Client: My target is a nuclear transport factor 2 family protein from Loigolactobacillus, possibly just one domain of it: MNKAQATQFMTVLYRDVMSRFALDKLDQYFTSNYLQTTNGQQLNYSQVKQHLANLQQNLDHLVFSYFHDVVFDEATQTITVAYQLTATQHNGHQALAEVISIFTFTNDKLSRCHELIIPLMQDDRSFIDLATK

My starting binder is an antibody Fv: VH: EVQLVESGGGLVQPGKSLKLSCEASGFTFSDYAMHWVRQAPGRGLESVAYITGDSDKIKYADAVKGRFTVSRDNAKNLLFLQMNILKSEDTAMYYCARLGSKSAYWGQGTMVTVSS VL: DIQMTQSPSSLPASLGDRVTINCQASQDFLGFLNWYQQKPGKAPKLLIYYADRLADGVPSRFSGSGSGRDSSFTISSLESEDIGSYYCQQYVKAPWTFGPGTKLEIK

Predicted complex (target, then binder):
Amino acid sequence: MNKAQATQFMTVLYRDVMSRFALDKLDQYFTSNYLQTTNGQQLNYSQVKQHLANLQQNLDHLVFSYFHDVVFDEATQTITVAYQLTATQHNGHQALAEVISIFTFTNDKLSRCHELIIPLMQDDRSFIDLATK
Amino acid sequence: EVQLVESGGGLVQPGKSLKLSCEASGFTFSDYAMHWVRQAPGRGLESVAYITGDSDKIKYADAVKGRFTVSRDNAKNLLFLQMNILKSEDTAMYYCARLGSKSAYWGQGTMVTVSS
Amino acid sequence: DIQMTQSPSSLPASLGDRVTINCQASQDFLGFLNWYQQKPGKAPKLLIYYADRLADGVPSRFSGSGSGRDSSFTISSLESEDIGSYYCQQYVKAPWTFGPGTKLEIK
């Protein structure tokens, strides 16, 4: 992939699949051996899918901003994206976080992610807890 | 199972007040934002009021702002709509609703008629 | 408040027809748009969520699409039980506002 293609891939994934909890489409974007490290916690593809299912049960909205920073290295097929994440709970409360994610492509699918999620407010740590329940 | 039951509707003269109630059951009431939605006879759905689970954020439709007050008693699983200075255009079926992203629950509605 | 419009306001159609109803929001709804069916004397029923996802138990002849400010709702082949009113609803910003409705009638 080139930078434009990789950026479009991530944009479609986040806005059309992740934000809509389209779990049936995840295998179009991730390799079966995908591995993610989020805040030091390691998740495989099945665990990420379960994580998204848990978010779907606990949230009314999951919104990803446009990528305010994008870095792409064509030689390693690696994209870094930075964005804000807003989650709205069923009681109407919102949690906000800043996210930096580094993804590696293998055969035009995501095979690895290393990311940090930083809450923007004190009680936004519960966003991660909502996702792990 | 989720149930919402409205009460307090009736015939009332313009300028008078009426208080609607909604009793919720089958879910943890305080975990959910709640809505009042109305429908005038032969007309469409119109959002009236919104209240967060802990009542810290409240929104009203422009047509009722300053006249209607939404509140809730989480200990009793009750949602309220205080309607003051009623007008003929407030005549509608009033629904209590729990509206979410992938599910929606509505009561049967309570009819409010504002007529001389 | 986010203003919602729908077209057409009334839609006469024949059994078996493909029916399309359009909805527009005054702001980007970010995919947070629902479609409801309401039959006379009944509370609304959720059909479509996230603009294009079918709610549980809803027949596959119903579908939705849309992004930005625009959404459409389609019945692929109209059946007699589909008579009623259809409403779009945004849930990106409270209060959750509804479109004015489309009354679907058999001609």

Where does it sit?

Consultant: Across the target's Asp60–Phe64 strand and the His90–Gln94 loop and strand, reaching helical Arg20. All structures and binding changes here come from computation, not laboratory measurement. H: and L: mark the antibody's heavy and light chains, each numbered sequentially, and unprefixed residues are the target's. Each candidate is compared with the template, the best design so far.

Client: H:Ser101 in CDR-H3 hydrogen-bonds to Asp60's backbone, and L:Tyr91 in CDR-L3 lies against His61 with a backbone hydrogen bond. Does H:S101R + L:Y91L make the binder less effective?

Consultant: Yes, less effective, as predicted. The arginine forms a salt bridge with Asp60 and reaches His61, but the leucine has no lasting contact. Losing the aromatic ring may outweigh the new charge pair, though neither swap is isolated.

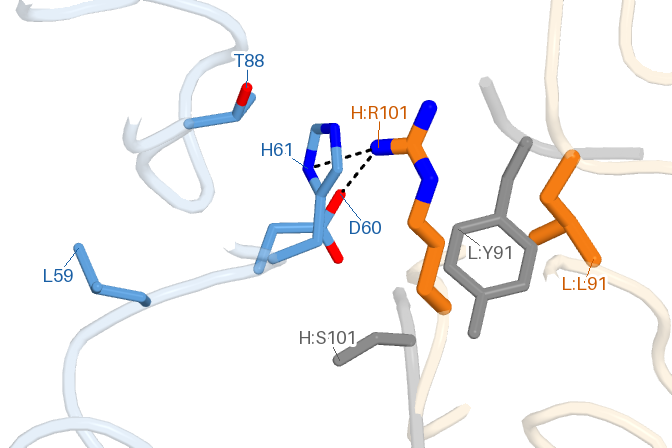
H:S101R + L:Y91L by Asp60 and His61, with old side chains gray, new ones orange and target residues blue. These views use one predicted model apiece and draw its polar contacts as dashes; a bond that most other predictions lack is treated as absent in the text.

Client: H:Tyr50 in CDR-H2 grazes Gly92, and H:Lys102 rests against Gln56. Does H:Y50H + H:K102Y bind more tightly or more loosely?

Consultant: Far more loosely, by prediction. No reliable binding arrangement emerges, so the contacts cannot show which swap is responsible.

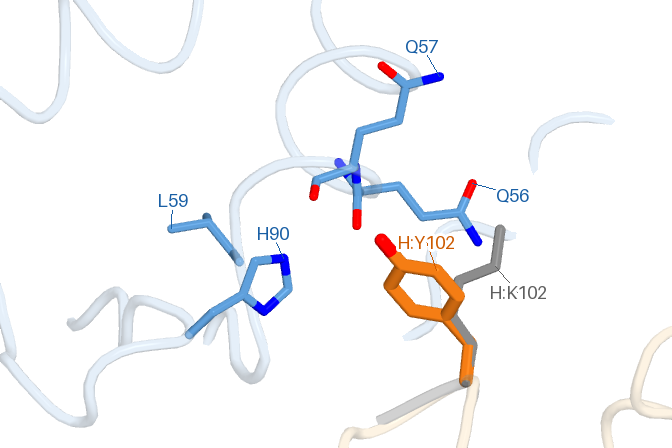
H:K102Y, overlaid on the earlier design's pose, near Gln56, Gln57, Leu59 and His90.

Client: L:Ala51 in CDR-L2 has no consistent target contact. Is L:A51I harmful or helpful?

Consultant: Neither; it is predicted to be roughly neutral. Isoleucine only brushes Arg20, probably burying too little surface to matter.

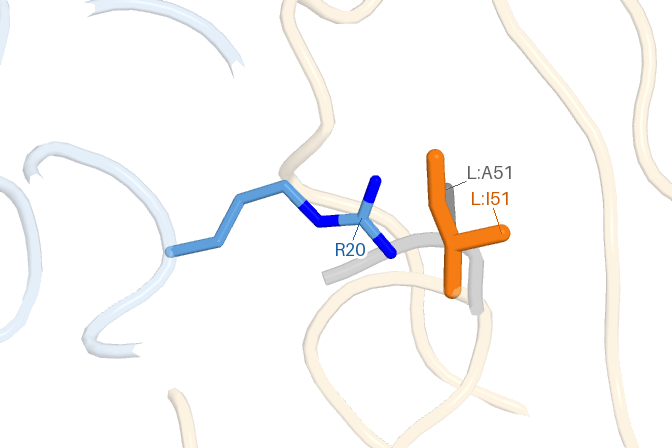
L:A51I beside Arg20.

Client: H:Tyr32 in CDR-H1 leans on His90. Would binding be better or worse after H:Y32S?

Consultant: Much worse, the prediction says, with no dependable placement on the target. Serine is presumably too small to replace the ring's support for His90.

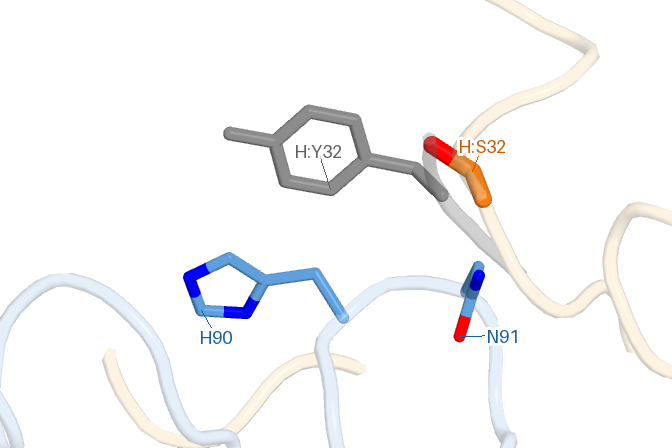
H:Y32S near His90 and Asn91.

Client: H:Gly100 in CDR-H3 only skims Asp60. Does H:G100L weaken the binder?

Consultant: No, it is predicted to be more effective. Leucine nestles against Asp60 and His90, likely filling space that glycine leaves empty. H:Ser101 gains a hydrogen bond to Asp60's side chain, and H:Tyr50 one to Gly92's backbone. This becomes the template.

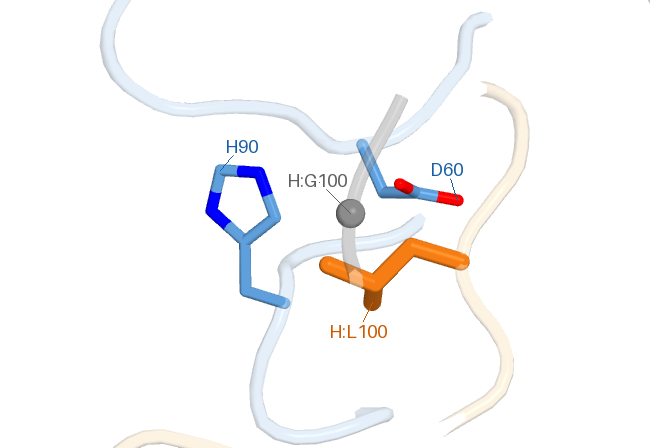
H:G100L with Asp60 and His90.

Client: H:Asp31 makes a backbone-to-backbone hydrogen bond with Asn91, while L:Asp28 in CDR-L1 touches and hydrogen-bonds to Tyr66. Is H:D31H + L:D28F tighter or looser?

Consultant: Looser, in the model. The Asn91 bond survives, and phenylalanine still touches Tyr66 but cannot hydrogen-bond to it. L:Val92 also leaves Val63. The lost polar contact may matter, but either swap could contribute.

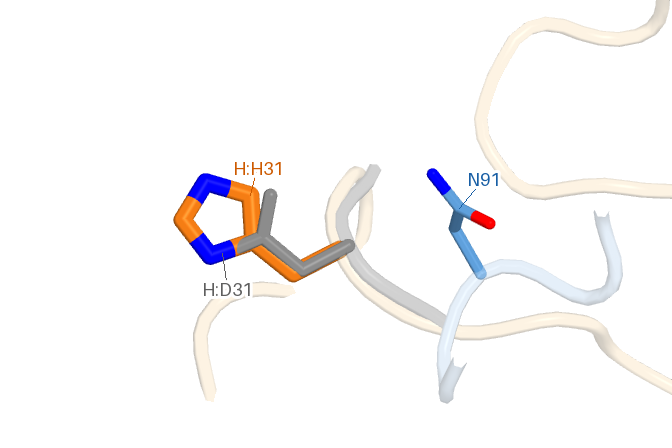
H:D31H beside Asn91.

Client: L:Phe32 in CDR-L1 covers His61, Leu62 and Val63. Does L:F32L harm or help the complex?

Consultant: It is predicted to harm it. Leucine keeps His61 and Val63 but misses Leu62, and backbone hydrogen bonds from L:Tyr50 to Arg20 and L:Tyr91 to His61 disappear. The broad ring seems to seat its neighbors too.

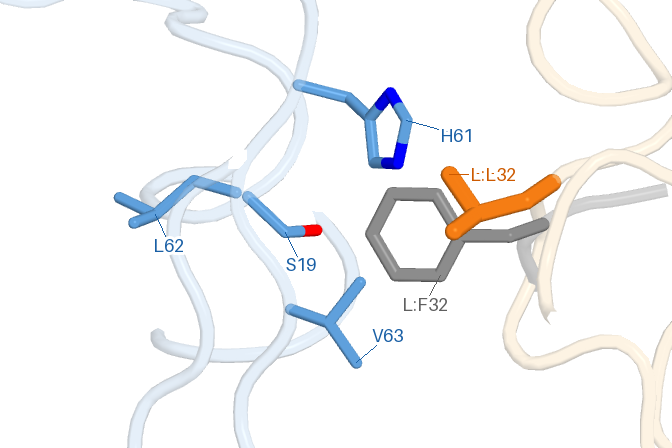
L:F32L with Ser19, His61, Leu62 and Val63.

Client: Back to H:Asp31 and its backbone bond with Asn91: better or worse after H:D31Y?

Consultant: Worse, by computation. That bond persists and tyrosine adds no contact, so the contacts leave the drop unexplained.

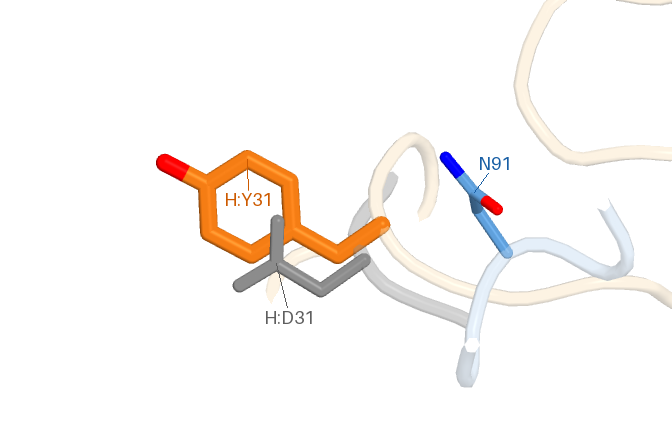
H:D31Y next to Asn91.

Client: H:Asp54 in CDR-H2 touches and hydrogen-bonds to His93, and L:Val92 meets Val63. Does H:D54H + L:V92Y reduce effectiveness?

Consultant: Yes, predicted binding weakens. Tyrosine keeps Val63, but the new histidine disengages, and H:Asp56 bonds to His93 instead. His93 may prefer a carboxylate partner, although the pairing obscures the cause.

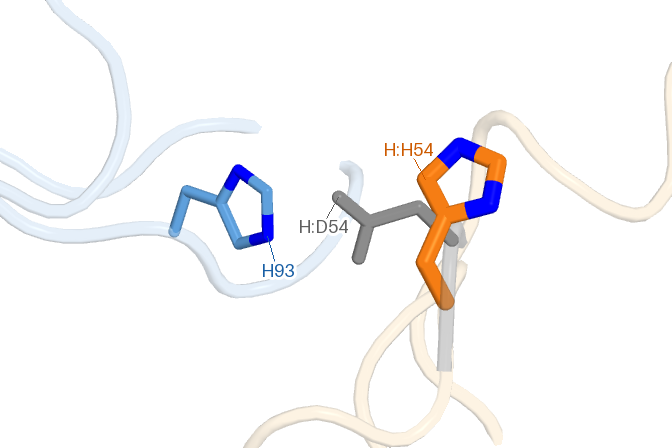
H:D54H near His93.

Client: H:Lys57 in CDR-H2 just reaches Asp123, and L:Arg53 in CDR-L2 sits near the similarly positive Arg20 and Lys25. Tighter or looser with H:K57R + L:R53K?

Consultant: Neither; it is expected to bind about as well. H:Arg57 forms a salt bridge with Asp123, while L:Lys53 still faces Arg20's charge. Exposure to water may make the new bridge worth little.

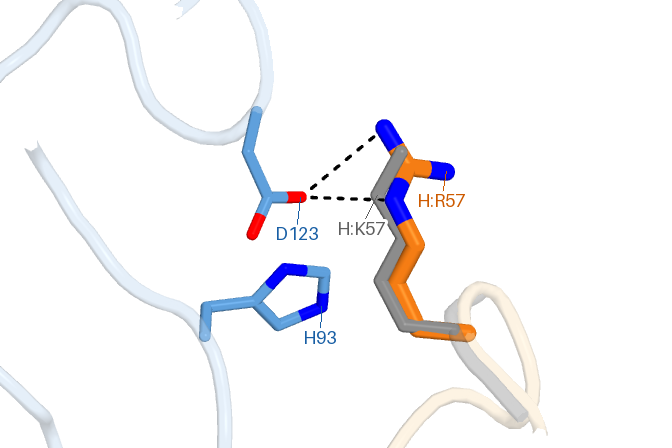
H:K57R with His93 and Asp123.

Client: L:Arg53 still has those positive neighbors, and L:Lys93 in CDR-L3 has no regular contact. Is L:R53T + L:K93E harmful or helpful?

Consultant: Roughly neutral, as modelled. Threonine removes the like-charge pairing and only grazes Arg20, and glutamate finds no partner. Relieving that repulsion apparently offers little in this combination.

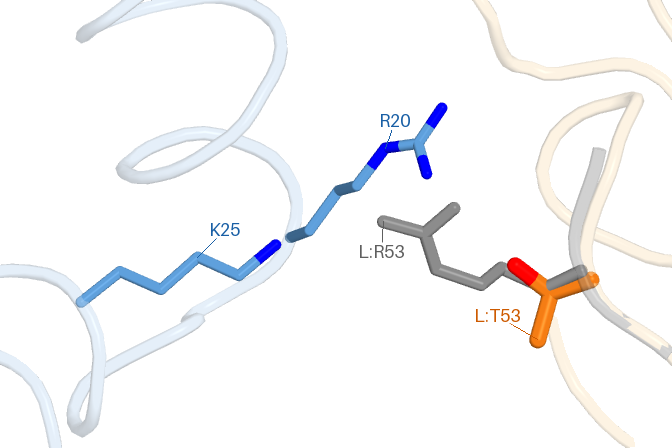
L:R53T near Arg20 and Lys25.

Client: L:Asp28 bonds to Tyr66, and L:Asp52 in CDR-L2 has a salt bridge with Arg20. Better or worse after L:D28E + L:D52N?

Consultant: Predicted to be worse. Glutamate preserves the Tyr66 contacts, whereas neutral asparagine offers Arg20 only a hydrogen bond. The lost charge pair is the likelier cause, though not an isolated one.

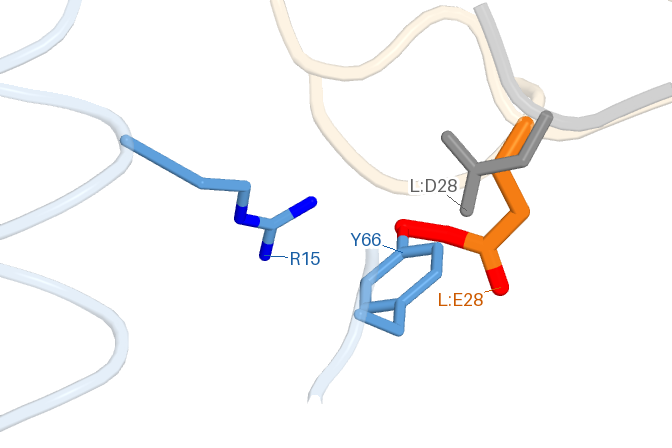
L:D28E with Arg15 and Tyr66.

Client: L:Leu30 in CDR-L1 rests on Tyr66, and L:Asp52 pairs with Arg20. Does L:L30S + L:D52K make binding less effective?

Consultant: Yes, according to the prediction. Serine loses Tyr66 and merely skims Arg20 and Val63. Lysine, positive like Arg20, holds no contact. Lost nonpolar surface and the lost salt bridge could both contribute.

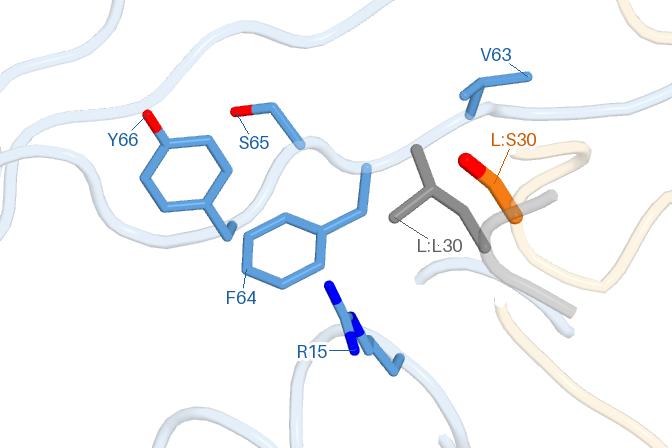
L:L30S near Arg15 and the Val63–Tyr66 stretch.

Client: Given H:Asp54's hydrogen bond to His93, is H:D54R tighter or looser?

Consultant: Looser, computationally. Arginine makes no stable contact, and H:Tyr50's bond to Gly92 and H:Ser101's contact with His61 go too. Like the histidine result, this suggests that a short hydrogen-bond acceptor suits His93.

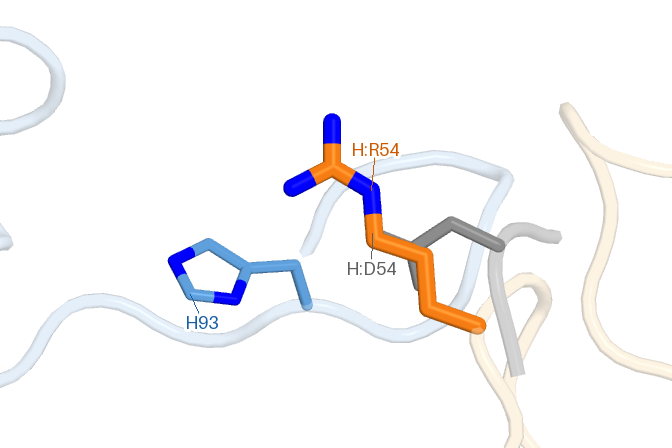
H:D54R near His93.

Client: With L:Leu30 lying against Tyr66, is L:L30F harmful or helpful?

Consultant: Neither, in the prediction. The ring spreads over Val63, Ser65 and Tyr66, but L:Val92 loses Val63, so the changes may cancel.

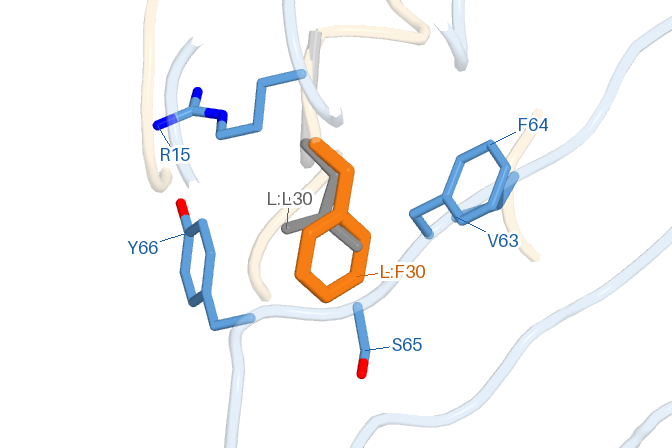
L:L30F with Arg15 and the Val63–Tyr66 stretch.

Client: Again L:Leu30 touches Tyr66, and L:Arg53 sits near Arg20 and Lys25. Better or worse after L:L30Y + L:R53T?

Consultant: Better, as predicted, and both swaps enter the template. Tyrosine covers Val63, Ser65 and Tyr66, while threonine removes the like charge. Framework residue L:Gly68 gains a backbone hydrogen bond to Tyr66, and L:Trp96 meets Thr88. Phenylalanine's similar coverage and the earlier threonine pairing were both neutral, so the hydroxyl or the combination may matter; neither swap earns sole credit.

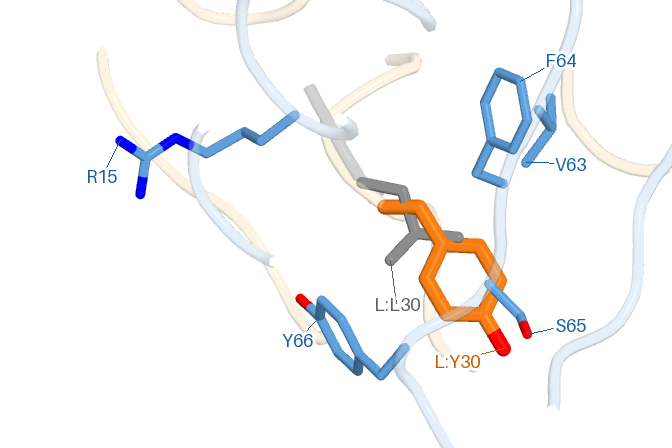
L:L30Y with Arg15 and the Val63–Tyr66 stretch.

Client: L:Gly31 has no persistent contact, and L:Phe32 now spans Ser19, His61, Leu62 and Val63. Does L:G31H + L:F32L lessen effectiveness?

Consultant: No; it is predicted to be about equally effective. Leucine retains only His61 and Val63, but histidine lies against Ser19 and Arg20 and hydrogen-bonds to Ser19's backbone. That may offset the missing ring, although the template has changed since L:F32L appeared alone.

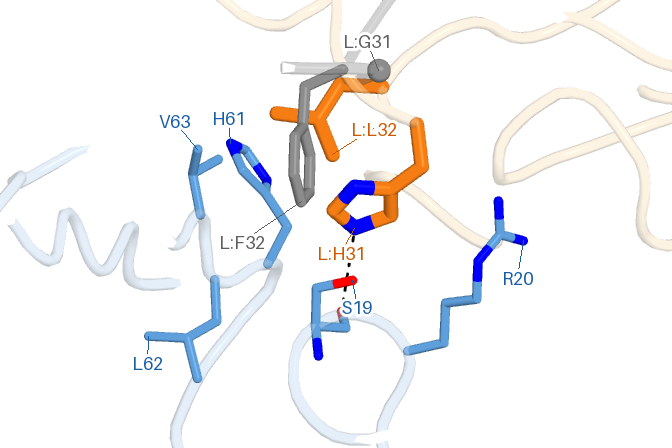
L:G31H + L:F32L with Ser19, Arg20, His61, Leu62 and Val63.

Client: Which design is best overall?

Consultant: The one carrying H:G100L + L:L30Y + L:R53T. It is predicted to bind far better than the start, with moderate confidence in its interface: VH: EVQLVESGGGLVQPGKSLKLSCEASGFTFSDYAMHWVRQAPGRGLESVAYITGDSDKIKYADAVKGRFTVSRDNAKNLLFLQMNILKSEDTAMYYCARLLSKSAYWGQGTMVTVSS VL: DIQMTQSPSSLPASLGDRVTINCQASQDFYGFLNWYQQKPGKAPKLLIYYADTLADGVPSRFSGSGSGRDSSFTISSLESEDIGSYYCQQYVKAPWTFGPGTKLEIK

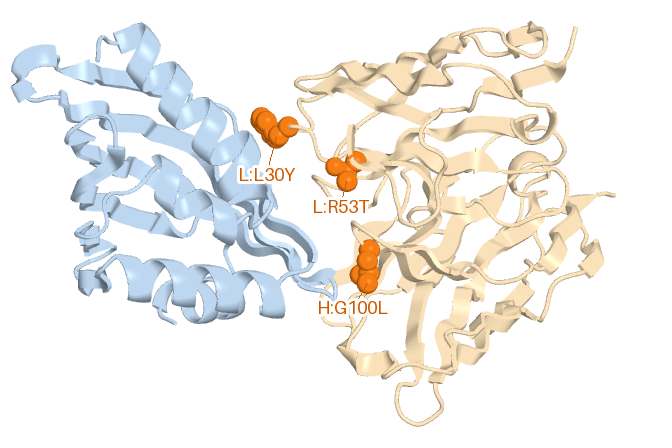
The whole final complex, with the target pale blue, the binder pale orange and side chains that differ from the start as orange spheres.

Client: What does this target want from a binder?

Consultant: The predictions favor well-filled surfaces with specific polar partners. Around His90 and Asp60, they favor aromatic H:Tyr32 and nonpolar H:Leu100, with H:Ser101 hydrogen-bonding alongside and backbone bonds from H:Asp31, H:Ala33 and H:Gly53 holding the His90–Asn91 loop. Along His61–Tyr66, they favor rings: L:Phe32, probably L:Tyr91, and L:Tyr30 when accompanied by uncharged L:Thr53. Short acidic side chains suit His93 at H:Asp54 and, on evidence from paired swaps, Arg20 at L:Asp52.

They argue against shrinking those rings without compensation, replacing H:Asp31 with a bulky ring, putting positive residues in place of H:Asp54 or L:Asp52, and changing H:Tyr50 and H:Lys102 together to histidine and tyrosine. An added salt bridge is no guarantee of better predicted binding.